Minibinder design against an endonuclease domain-containing protein

The target is an endonuclease domain-containing protein from Alphaproteobacteria, possibly a single domain of it. Its site is mostly helical, with adjoining strand and loop residues, and mixes hydrophobic and charged side chains.

Target sequence: MRQTQSVAETVLWERLRRNQLNGWGFRRQAPLGGYVVDFLCHKPALIVEVDGAAHDDEEQKTFDAARTAKLEELGYLVIRVREHVVRDGVEHVLAWVARVGALVLETKFVPVLLRRMDSVPLP

Starting binder, 78 residues: SMATVRLLYKLVDEAYEIIKRLIEKFRAFVREVERKGPGEDAEEDLKEIARLQKILMRLIRALVDAPSATVKLEEKLQ

Here is the predicted structure of the unmutated complex.
């Protein structure tokens, strides 16, 4: 079981490392907001987590919800993928992460008022 | 299984395309606000941009959660 989680995480890391996915800089086991997340990317602001088999433990569910809420409060979108999904189809997972990340980048916006305050010459 | 994985991500493809089109419309609105520049409408336009961005992020979050939630439900119902 624990070996299985490590395998799935390793499979995904080998495809994310060294900016392989769209040039995006993922880090493994990265600290953020008092938590350690499986894979962290700052731009796009993404977290990817590989979840083991479901455990219907109410304390674990509460911890996961609070963790997700905190990470989202910090501006990160959390993508959770079951480990068997990674093992069975890592290419689909990578394509999905890439598509979601592109959506995240396309929705970010710096308010027009900031541009007014900073006066930028026309191109 | 690979068949299950393939089916799950195929099922969300339509929702992805809809959200992608909504994002394109949102970006066009942002570009129009930027083209107008400062003025009496700027504060209202910025509030609307913020509101629309929140809605879009909620839609993206729901889209991202759907495959995992579906797998978890399938596991529980077996």
């Amino acid at each position: 079981m624990r070996q299985t989680q490590s395998v799935a995480e390793t499979v995904l890391w080998e495809r994310l490392r060294r900016n392989q996915l769209n040039g995006w800089g993922f880090r493994r086991q990265a600290p953020l907001g008092g938590y350690v997340v499986d894979f962290l990317c700052h731009k796009p602001a993404l977290i990817v987590e590989v979840d083991g088999a479901a455990h219907d433990d109410e304390e674990q569910k509460t911890f996961d919800a609070a963790r997700t809420a905190k990470l989202e409060e910090l501006g990160y979108l959390v993508i959770r993928v079951r480990e068997h999904v990674v093992r069975d189809g890592v290419e689909h997972v990578l394509a999905w992460v890439a598509r979601v990340g592109a959506l995240v980048l396309e929705t970010k916006f710096v308010p027009v008022l900031l541009r007014r305050m900073d006066s930028v010459p026309l191109p | 299984s690979m068949a299950t994985v393939r089916l799950l991500y195929k099922l969300v493809d339509e929702a992805y395309e809809i959200i992608k089109r909504l994002i394109e419309k949102f970006r066009a609105f942002v570009r129009e606000v930027e083209r107008k520049g400062p003025g009496e409408d700027a504060e209202e336009d910025l509030k609307e941009i913020a509101r629309l961005q929140k809605i879009l992020m909620r839609l993206i979050r729901a889209l991202v959660d759907a495959p995992s939630a579906t797998v978890k439900l399938e596991e529980k119902l077996q």

The binder meets the site with two helices. All structures and outcomes here are computed, and no affinity is measured. Each design is made from the best so far, the incumbent, and compared with it. Residues belong to the binder unless marked as the target's.

1. The variant with F to Y at position 26 will, by prediction, lose much of its affinity. F26, in helix 1, only grazes target T107. With tyrosine the binder cannot be placed reliably, so no contacts explain the cost of the added hydroxyl. The starting binder remains the incumbent.

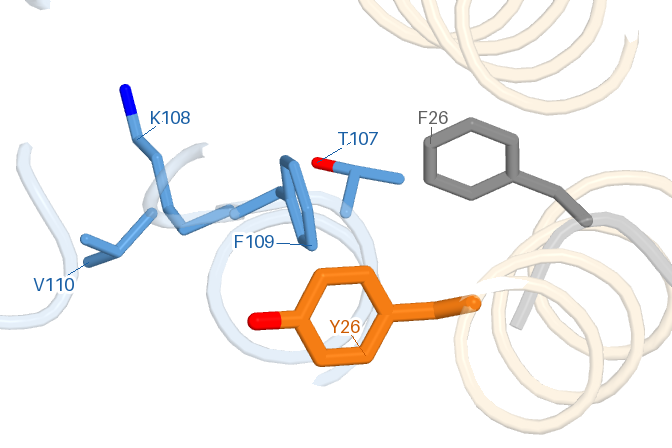
F to Y at position 26, overlaid on the earlier pose near target T107 to V110, with the old side chain gray, the new orange and target residues blue. Dashes in these pictures mark polar contacts in a single prediction; the text goes by what most predictions agree on, which may be fewer bonds.

2. The variant with L to I at position 46 gains a great deal of predicted affinity. In helix 2, L46 rests on target P111 and L113, whereas I46 meets target L114 and M117. Elsewhere, M57 gains target K108, and R27 gains target F109 but loses its salt bridge to target E106. Branching nearer the backbone may suit this hydrophobic stretch better. I46 is carried forward.

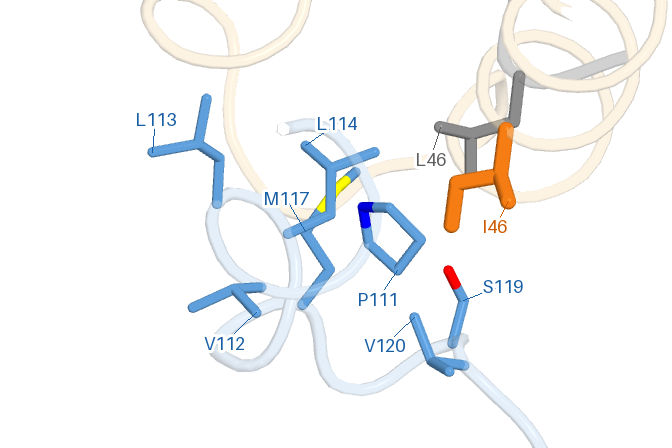
L to I at position 46, with target P111, L113, L114 and M117.

3. The modeled complex suggests that F to W at position 26 greatly loosens binding. F26 now lies against target T107 and V110, while tryptophan meets target T107 and F109. Q53 stops packing against target T107 and M57 leaves target K108, so the larger ring may disturb its neighbors. F26 stays.

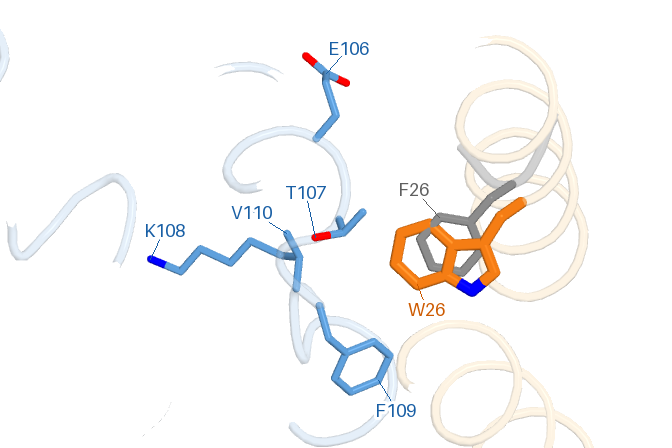
F to W at position 26, with target T107, F109 and V110.

4. For M to F at position 57, predicted binding worsens. Methionine reaches from helix 2 to target T107 and K108; phenylalanine instead contacts target E72, Y76 and L77. The pose shifts, and I46 loses target M117. The rigid ring probably cannot fit where the flexible chain lies, and M57 is retained.

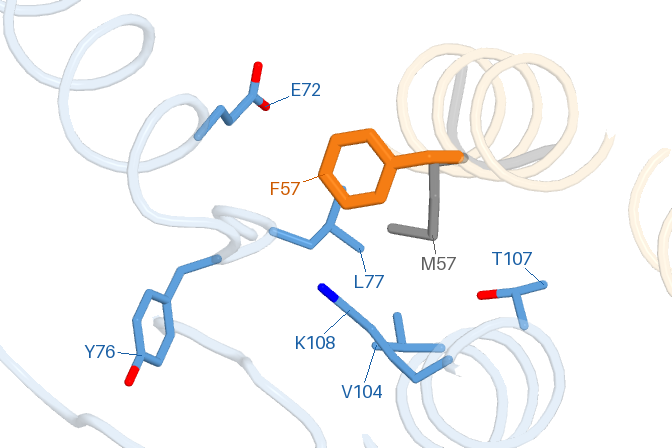
M to F at position 57, with target E72, Y76, L77, T107 and K108.

5. The computed outcome of Q to V at position 53 is a large loss of binding. Q53, in helix 2, sits against target T107 and hydrogen-bonds to its backbone. Valine's short, nonpolar side chain cannot make that bond, a plausible cause, although the variant gives no dependable pose to check. The incumbent stands.

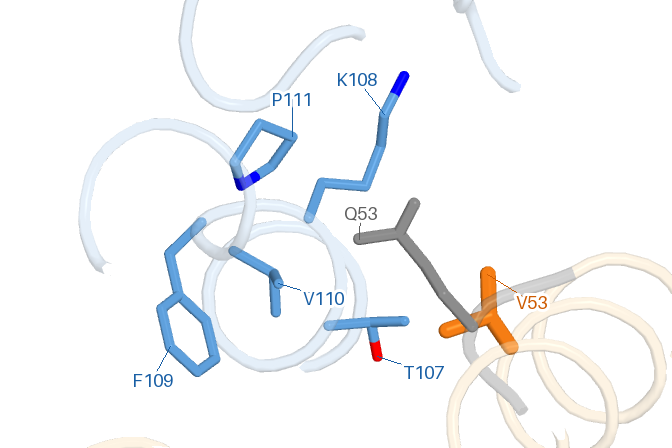
Q to V at position 53, overlaid on the earlier pose near target T107 to P111.

6. If E to S at position 34 and P to A at position 38 are introduced, binding is expected to suffer severely. E34, in helix 1, only brushes target L113, and the loop residue P38 has no lasting target contact. The variant's placement is uncertain, and these sparse contacts neither explain the loss nor single out a replacement. Both are dropped.

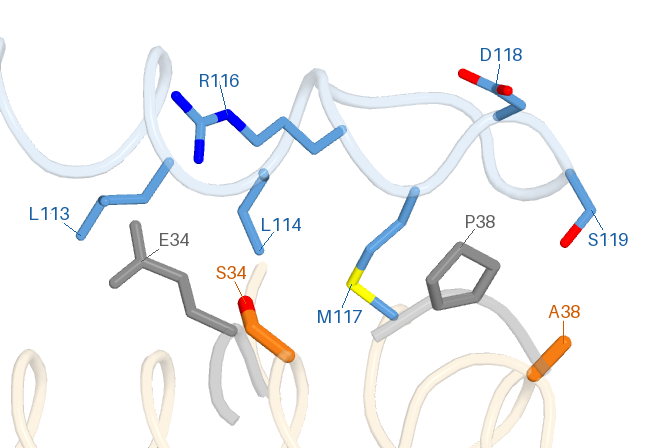
E to S at position 34 and P to A at position 38, with target L113, R116 and M117.

7. The variant with I to V at position 23 is predicted to gain affinity. I23, in helix 1, touches target L103 and E106; valine keeps only the latter, while R27 recovers its salt bridge to target E106. The smaller side chain may leave room for that pairing. This design becomes the incumbent.

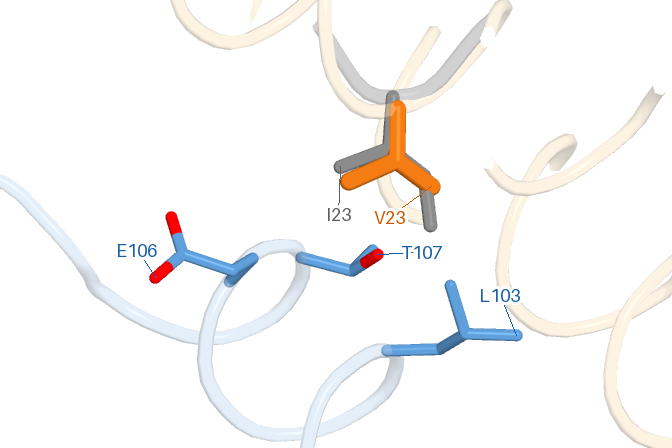
I to V at position 23, with target L103, E106 and T107.

8. The variant with K to Y at position 72 roughly keeps its predicted affinity. K72, late in helix 2, hardly reaches target R82. Tyrosine lies against target W96 and hydrogen-bonds to target R99, but the added contacts bring no clear benefit. K72 stays.

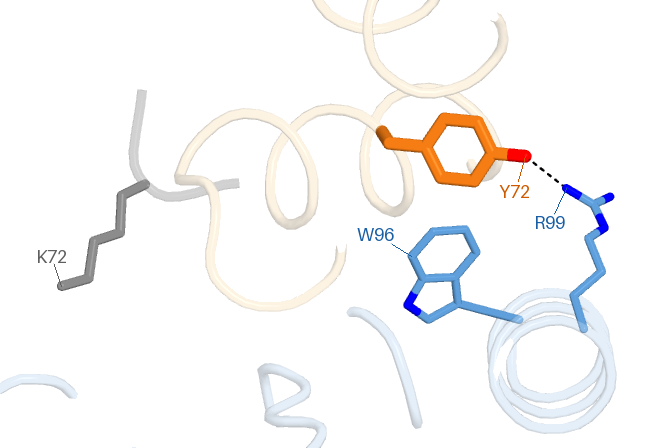
K to Y at position 72, with target W96 and R99 and the old binder overlaid on the new pose.

9. Modeling suggests that I to V at position 60 loosens binding. I60, in helix 2, spans target L77 and L103, while valine reaches only target L103. The same shortening that helps at position 23 seems here to leave a hydrophobic space underfilled. I60 is retained.

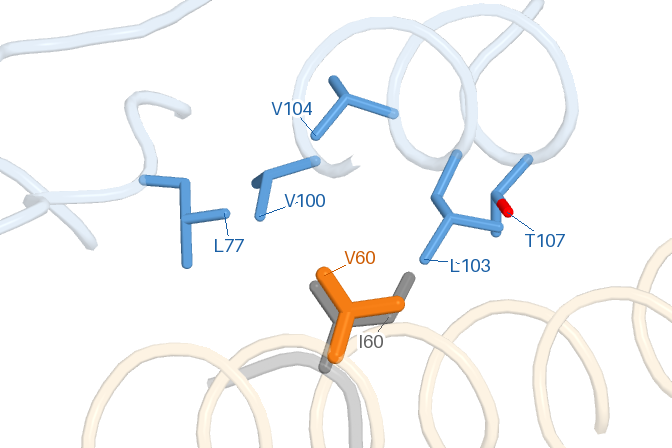
I to V at position 60, with target L77, L103 and V104.

10. For R to K at position 27 with K to S at position 72, predicted binding worsens. R27, in helix 1, contacts target E106 and F109, hydrogen-bonds to both backbones and forms a salt bridge with the glutamate. Lysine keeps only the packing against target E106, despite its similar charge. Position 72 skims target R82 either way. Neither replacement is tested alone, so the cause stays open, and neither is kept.

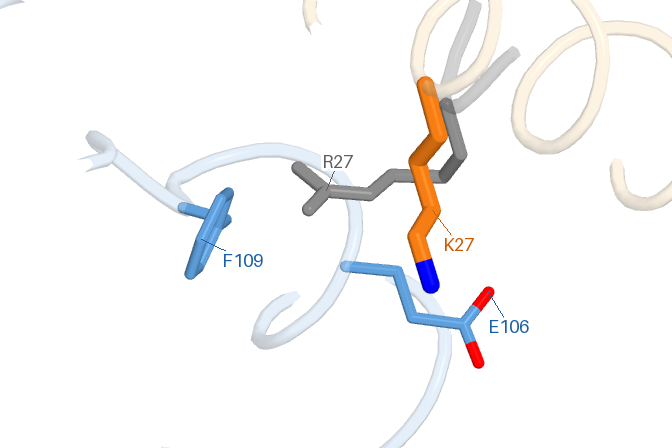
R to K at position 27, with target E106 and F109.

11. The computed outcome of V to N at position 12 with R to V at position 61 is a loss of binding. In helix 1, N12 still touches target W96, but sets a polar amide against the ring. In helix 2, V61 keeps target L77 while giving up the salt bridge to target E72. Either change could be responsible, and the incumbent stands.

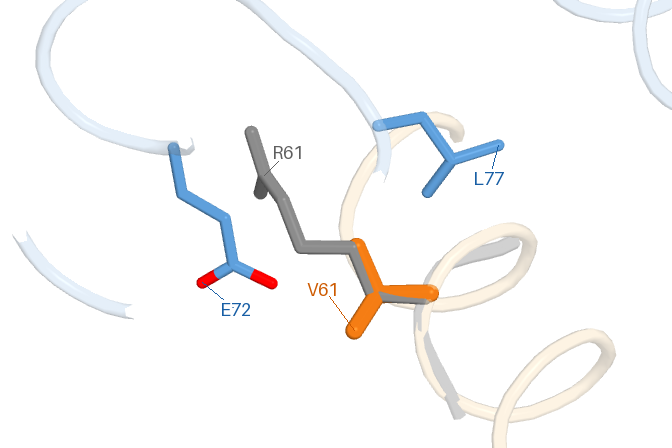
R to V at position 61, with target E72 and L77.

12. If V to F at position 64 is introduced, the prediction is a large impairment of binding. V64, in helix 2, nestles among target L77, I79 and V100. Phenylalanine trades target L77 for target V81 and W96, while V71 loses target V85 and R27 stops packing against target F109. The ring is probably too bulky for this patch. V64 stays.

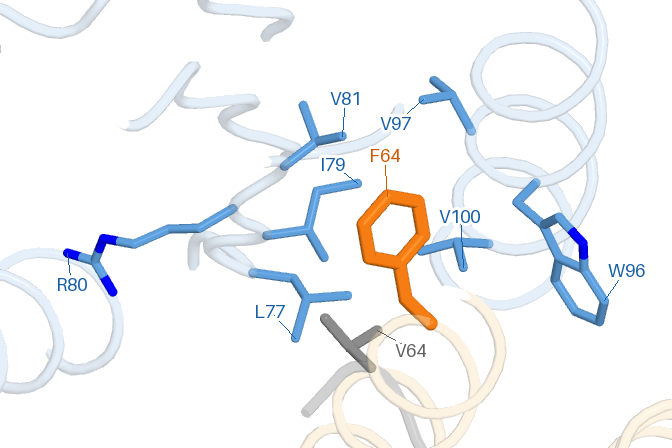
V to F at position 64, with target L77, I79, V81, W96 and V100.

13. The variant with F to Y at position 26, now alongside I46 and V23, is expected to keep about the incumbent's affinity. Both rings lie on target T107, and tyrosine adds a hydrogen bond to its backbone. The contrast with design 1 suggests that a replacement's effect depends on the surrounding sequence. F26 is retained.

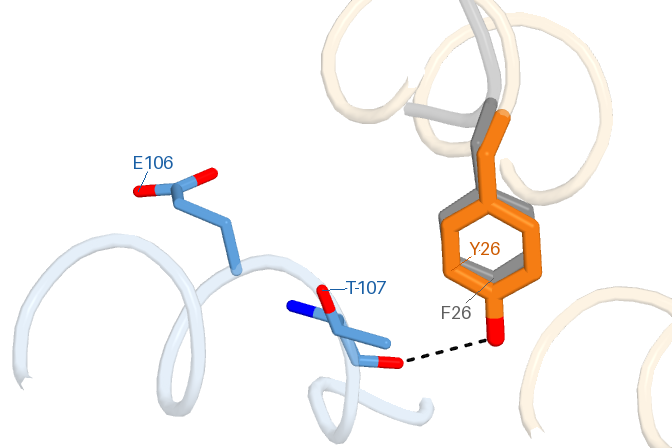
F to Y at position 26, with target E106 and T107.

14. The variant with E to S at position 75 keeps about the same predicted affinity. E75, near the end of helix 2, forms a salt bridge with target R82 and a hydrogen bond with target H84. Serine makes neither, but E74 picks up both target residues, which may compensate. E75 stays.

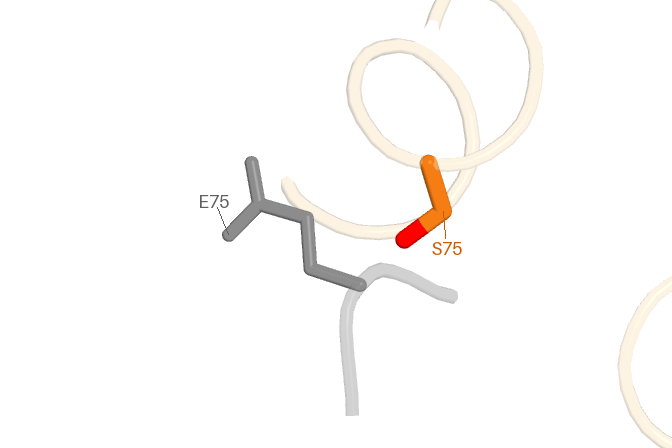
E to S at position 75, with the old binder overlaid on the new pose and no target residue near enough to draw.

15. The modeled complex suggests that P to E at position 38 with P to K at position 67 tightens binding. Loop position 38 has no stable target contact before or after, and position 67 touches target W96 in both designs. The pose shifts, bringing F26 and V30 onto target V110 and I46 onto target V112. Removing a proline from helix 2 may regularize it, but neither replacement can be credited separately. Both are carried forward.

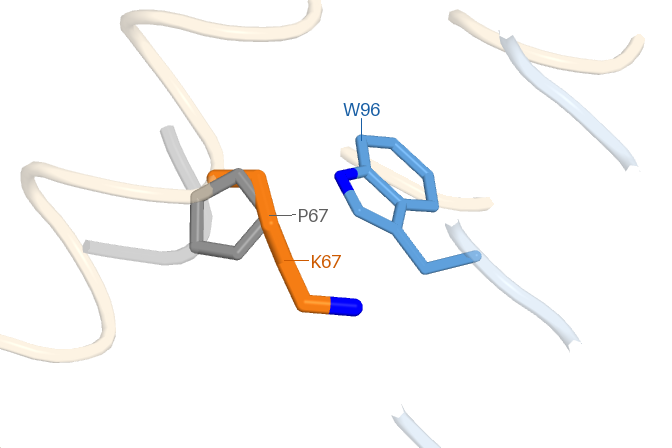
P to K at position 67, with target W96.

16. For F to H at position 26, predicted binding holds. Phenylalanine contacts target T107 and V110; histidine loses the valine but stays on the threonine and hydrogen-bonds to its backbone. R27 meanwhile loses its hydrogen bonds to the target backbone, and V30 and E34 gain target P111. Gains and losses appear to balance, and F26 stays.

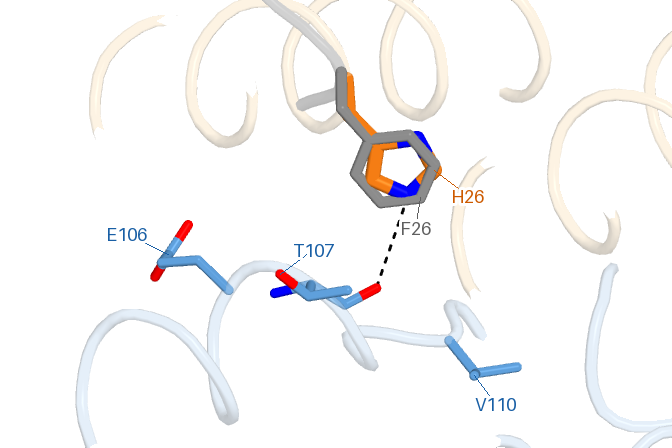
F to H at position 26, with target E106, T107 and V110.

17. The computed outcome of R to I at position 27 is no real change in binding. Isoleucine still leans on target E106 but forfeits the salt bridge and backbone hydrogen bonds. Those bonds seem dispensable here, which cautions against blaming design 10 on their loss alone. The incumbent keeps R27.

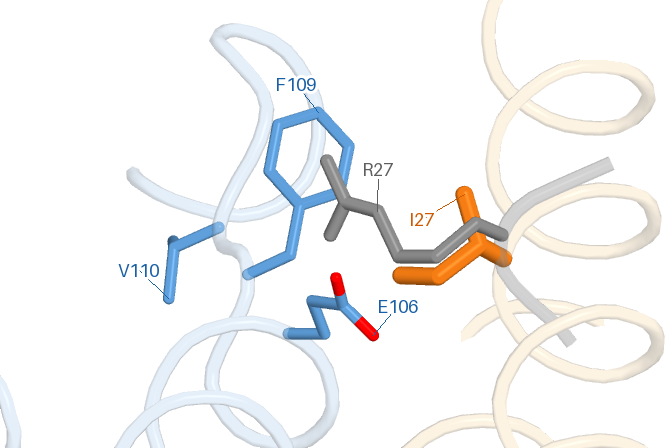
R to I at position 27, with target E106, F109 and V110.

18. If E to Q at position 75 is introduced, binding is expected to stay about level. The neutral amide keeps the hydrogen bond to target H84 but loses the salt bridge to target R82, while E38 gains one with target R116. As in design 14, a charge at position 75 appears unnecessary. The replacement is not adopted.

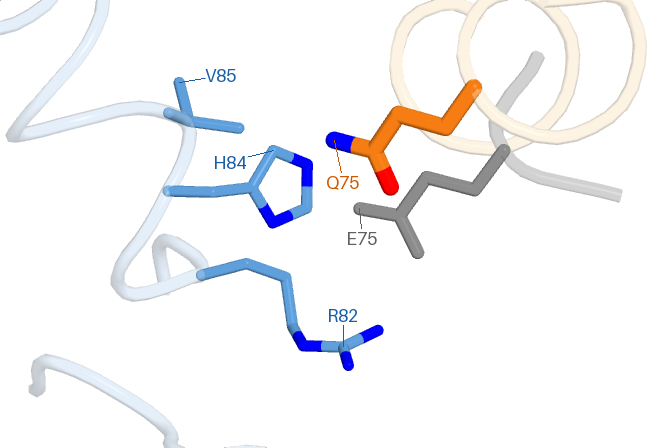
E to Q at position 75, with target R82, H84 and V85.

19. The variant with V to T at position 30 will, by prediction, roughly match the incumbent's affinity. V30, in helix 1, touches target V110, whereas the similarly sized but polar threonine holds no consistent contact. F26 also leaves target V110, suggesting that this packing contributes little. V30 stays.

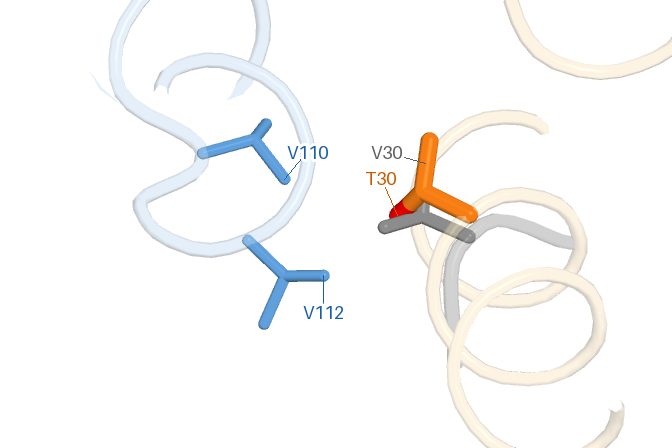
V to T at position 30, with target V110 and V112.

The best overall is design 15, predicted to bind far better than the start and with a confidently modeled interface. It carries I to V at position 23, P to E at 38, L to I at 46 and P to K at 67.

Final sequence: SMATVRLLYKLVDEAYEIIKRLVEKFRAFVREVERKGEGEDAEEDIKEIARLQKILMRLIRALVDAKSATVKLEEKLQ

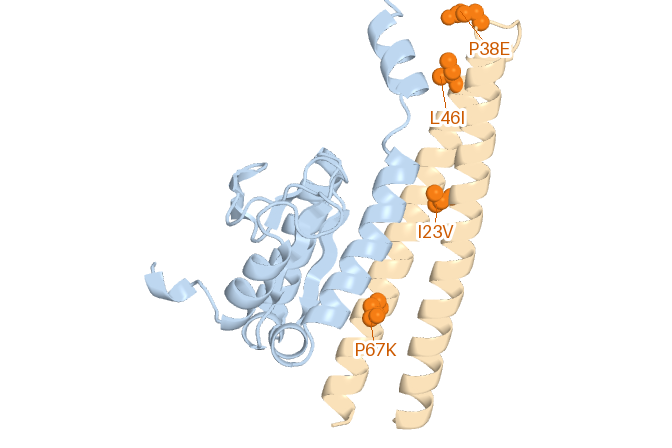
The whole final complex, with the target pale blue, the binder pale orange and side chains that differ from the start as orange spheres.

The predictions favor a closely fitted hydrophobic face on helix 2: isoleucine at 46, flexible methionine at 57 against target V104, T107 and K108, isoleucine at 60 against target L103 and V104, and compact valine at 64 against target I79 and V100. Within that face they favor glutamine at 53, which hydrogen-bonds to the target backbone. On helix 1 they prefer valine to isoleucine at 23, beside target L103 and E106.

Other preferences rest on paired replacements. The predictions favor keeping V12 on target W96 together with R61 by target E72, and adopting E38 together with K67. They disfavor S34 with A38, and K27 with S72. There is more freedom at positions 27, 30, 72 and 75, which tolerate the single replacements tried, and an extra hydrogen bond need not improve predicted binding.

The changes to avoid are phenylalanine at 57 or 64, valine at 53 or 60, and tryptophan at 26. Phenylalanine is the dependable choice at 26, with tyrosine and histidine matching it in the later designs.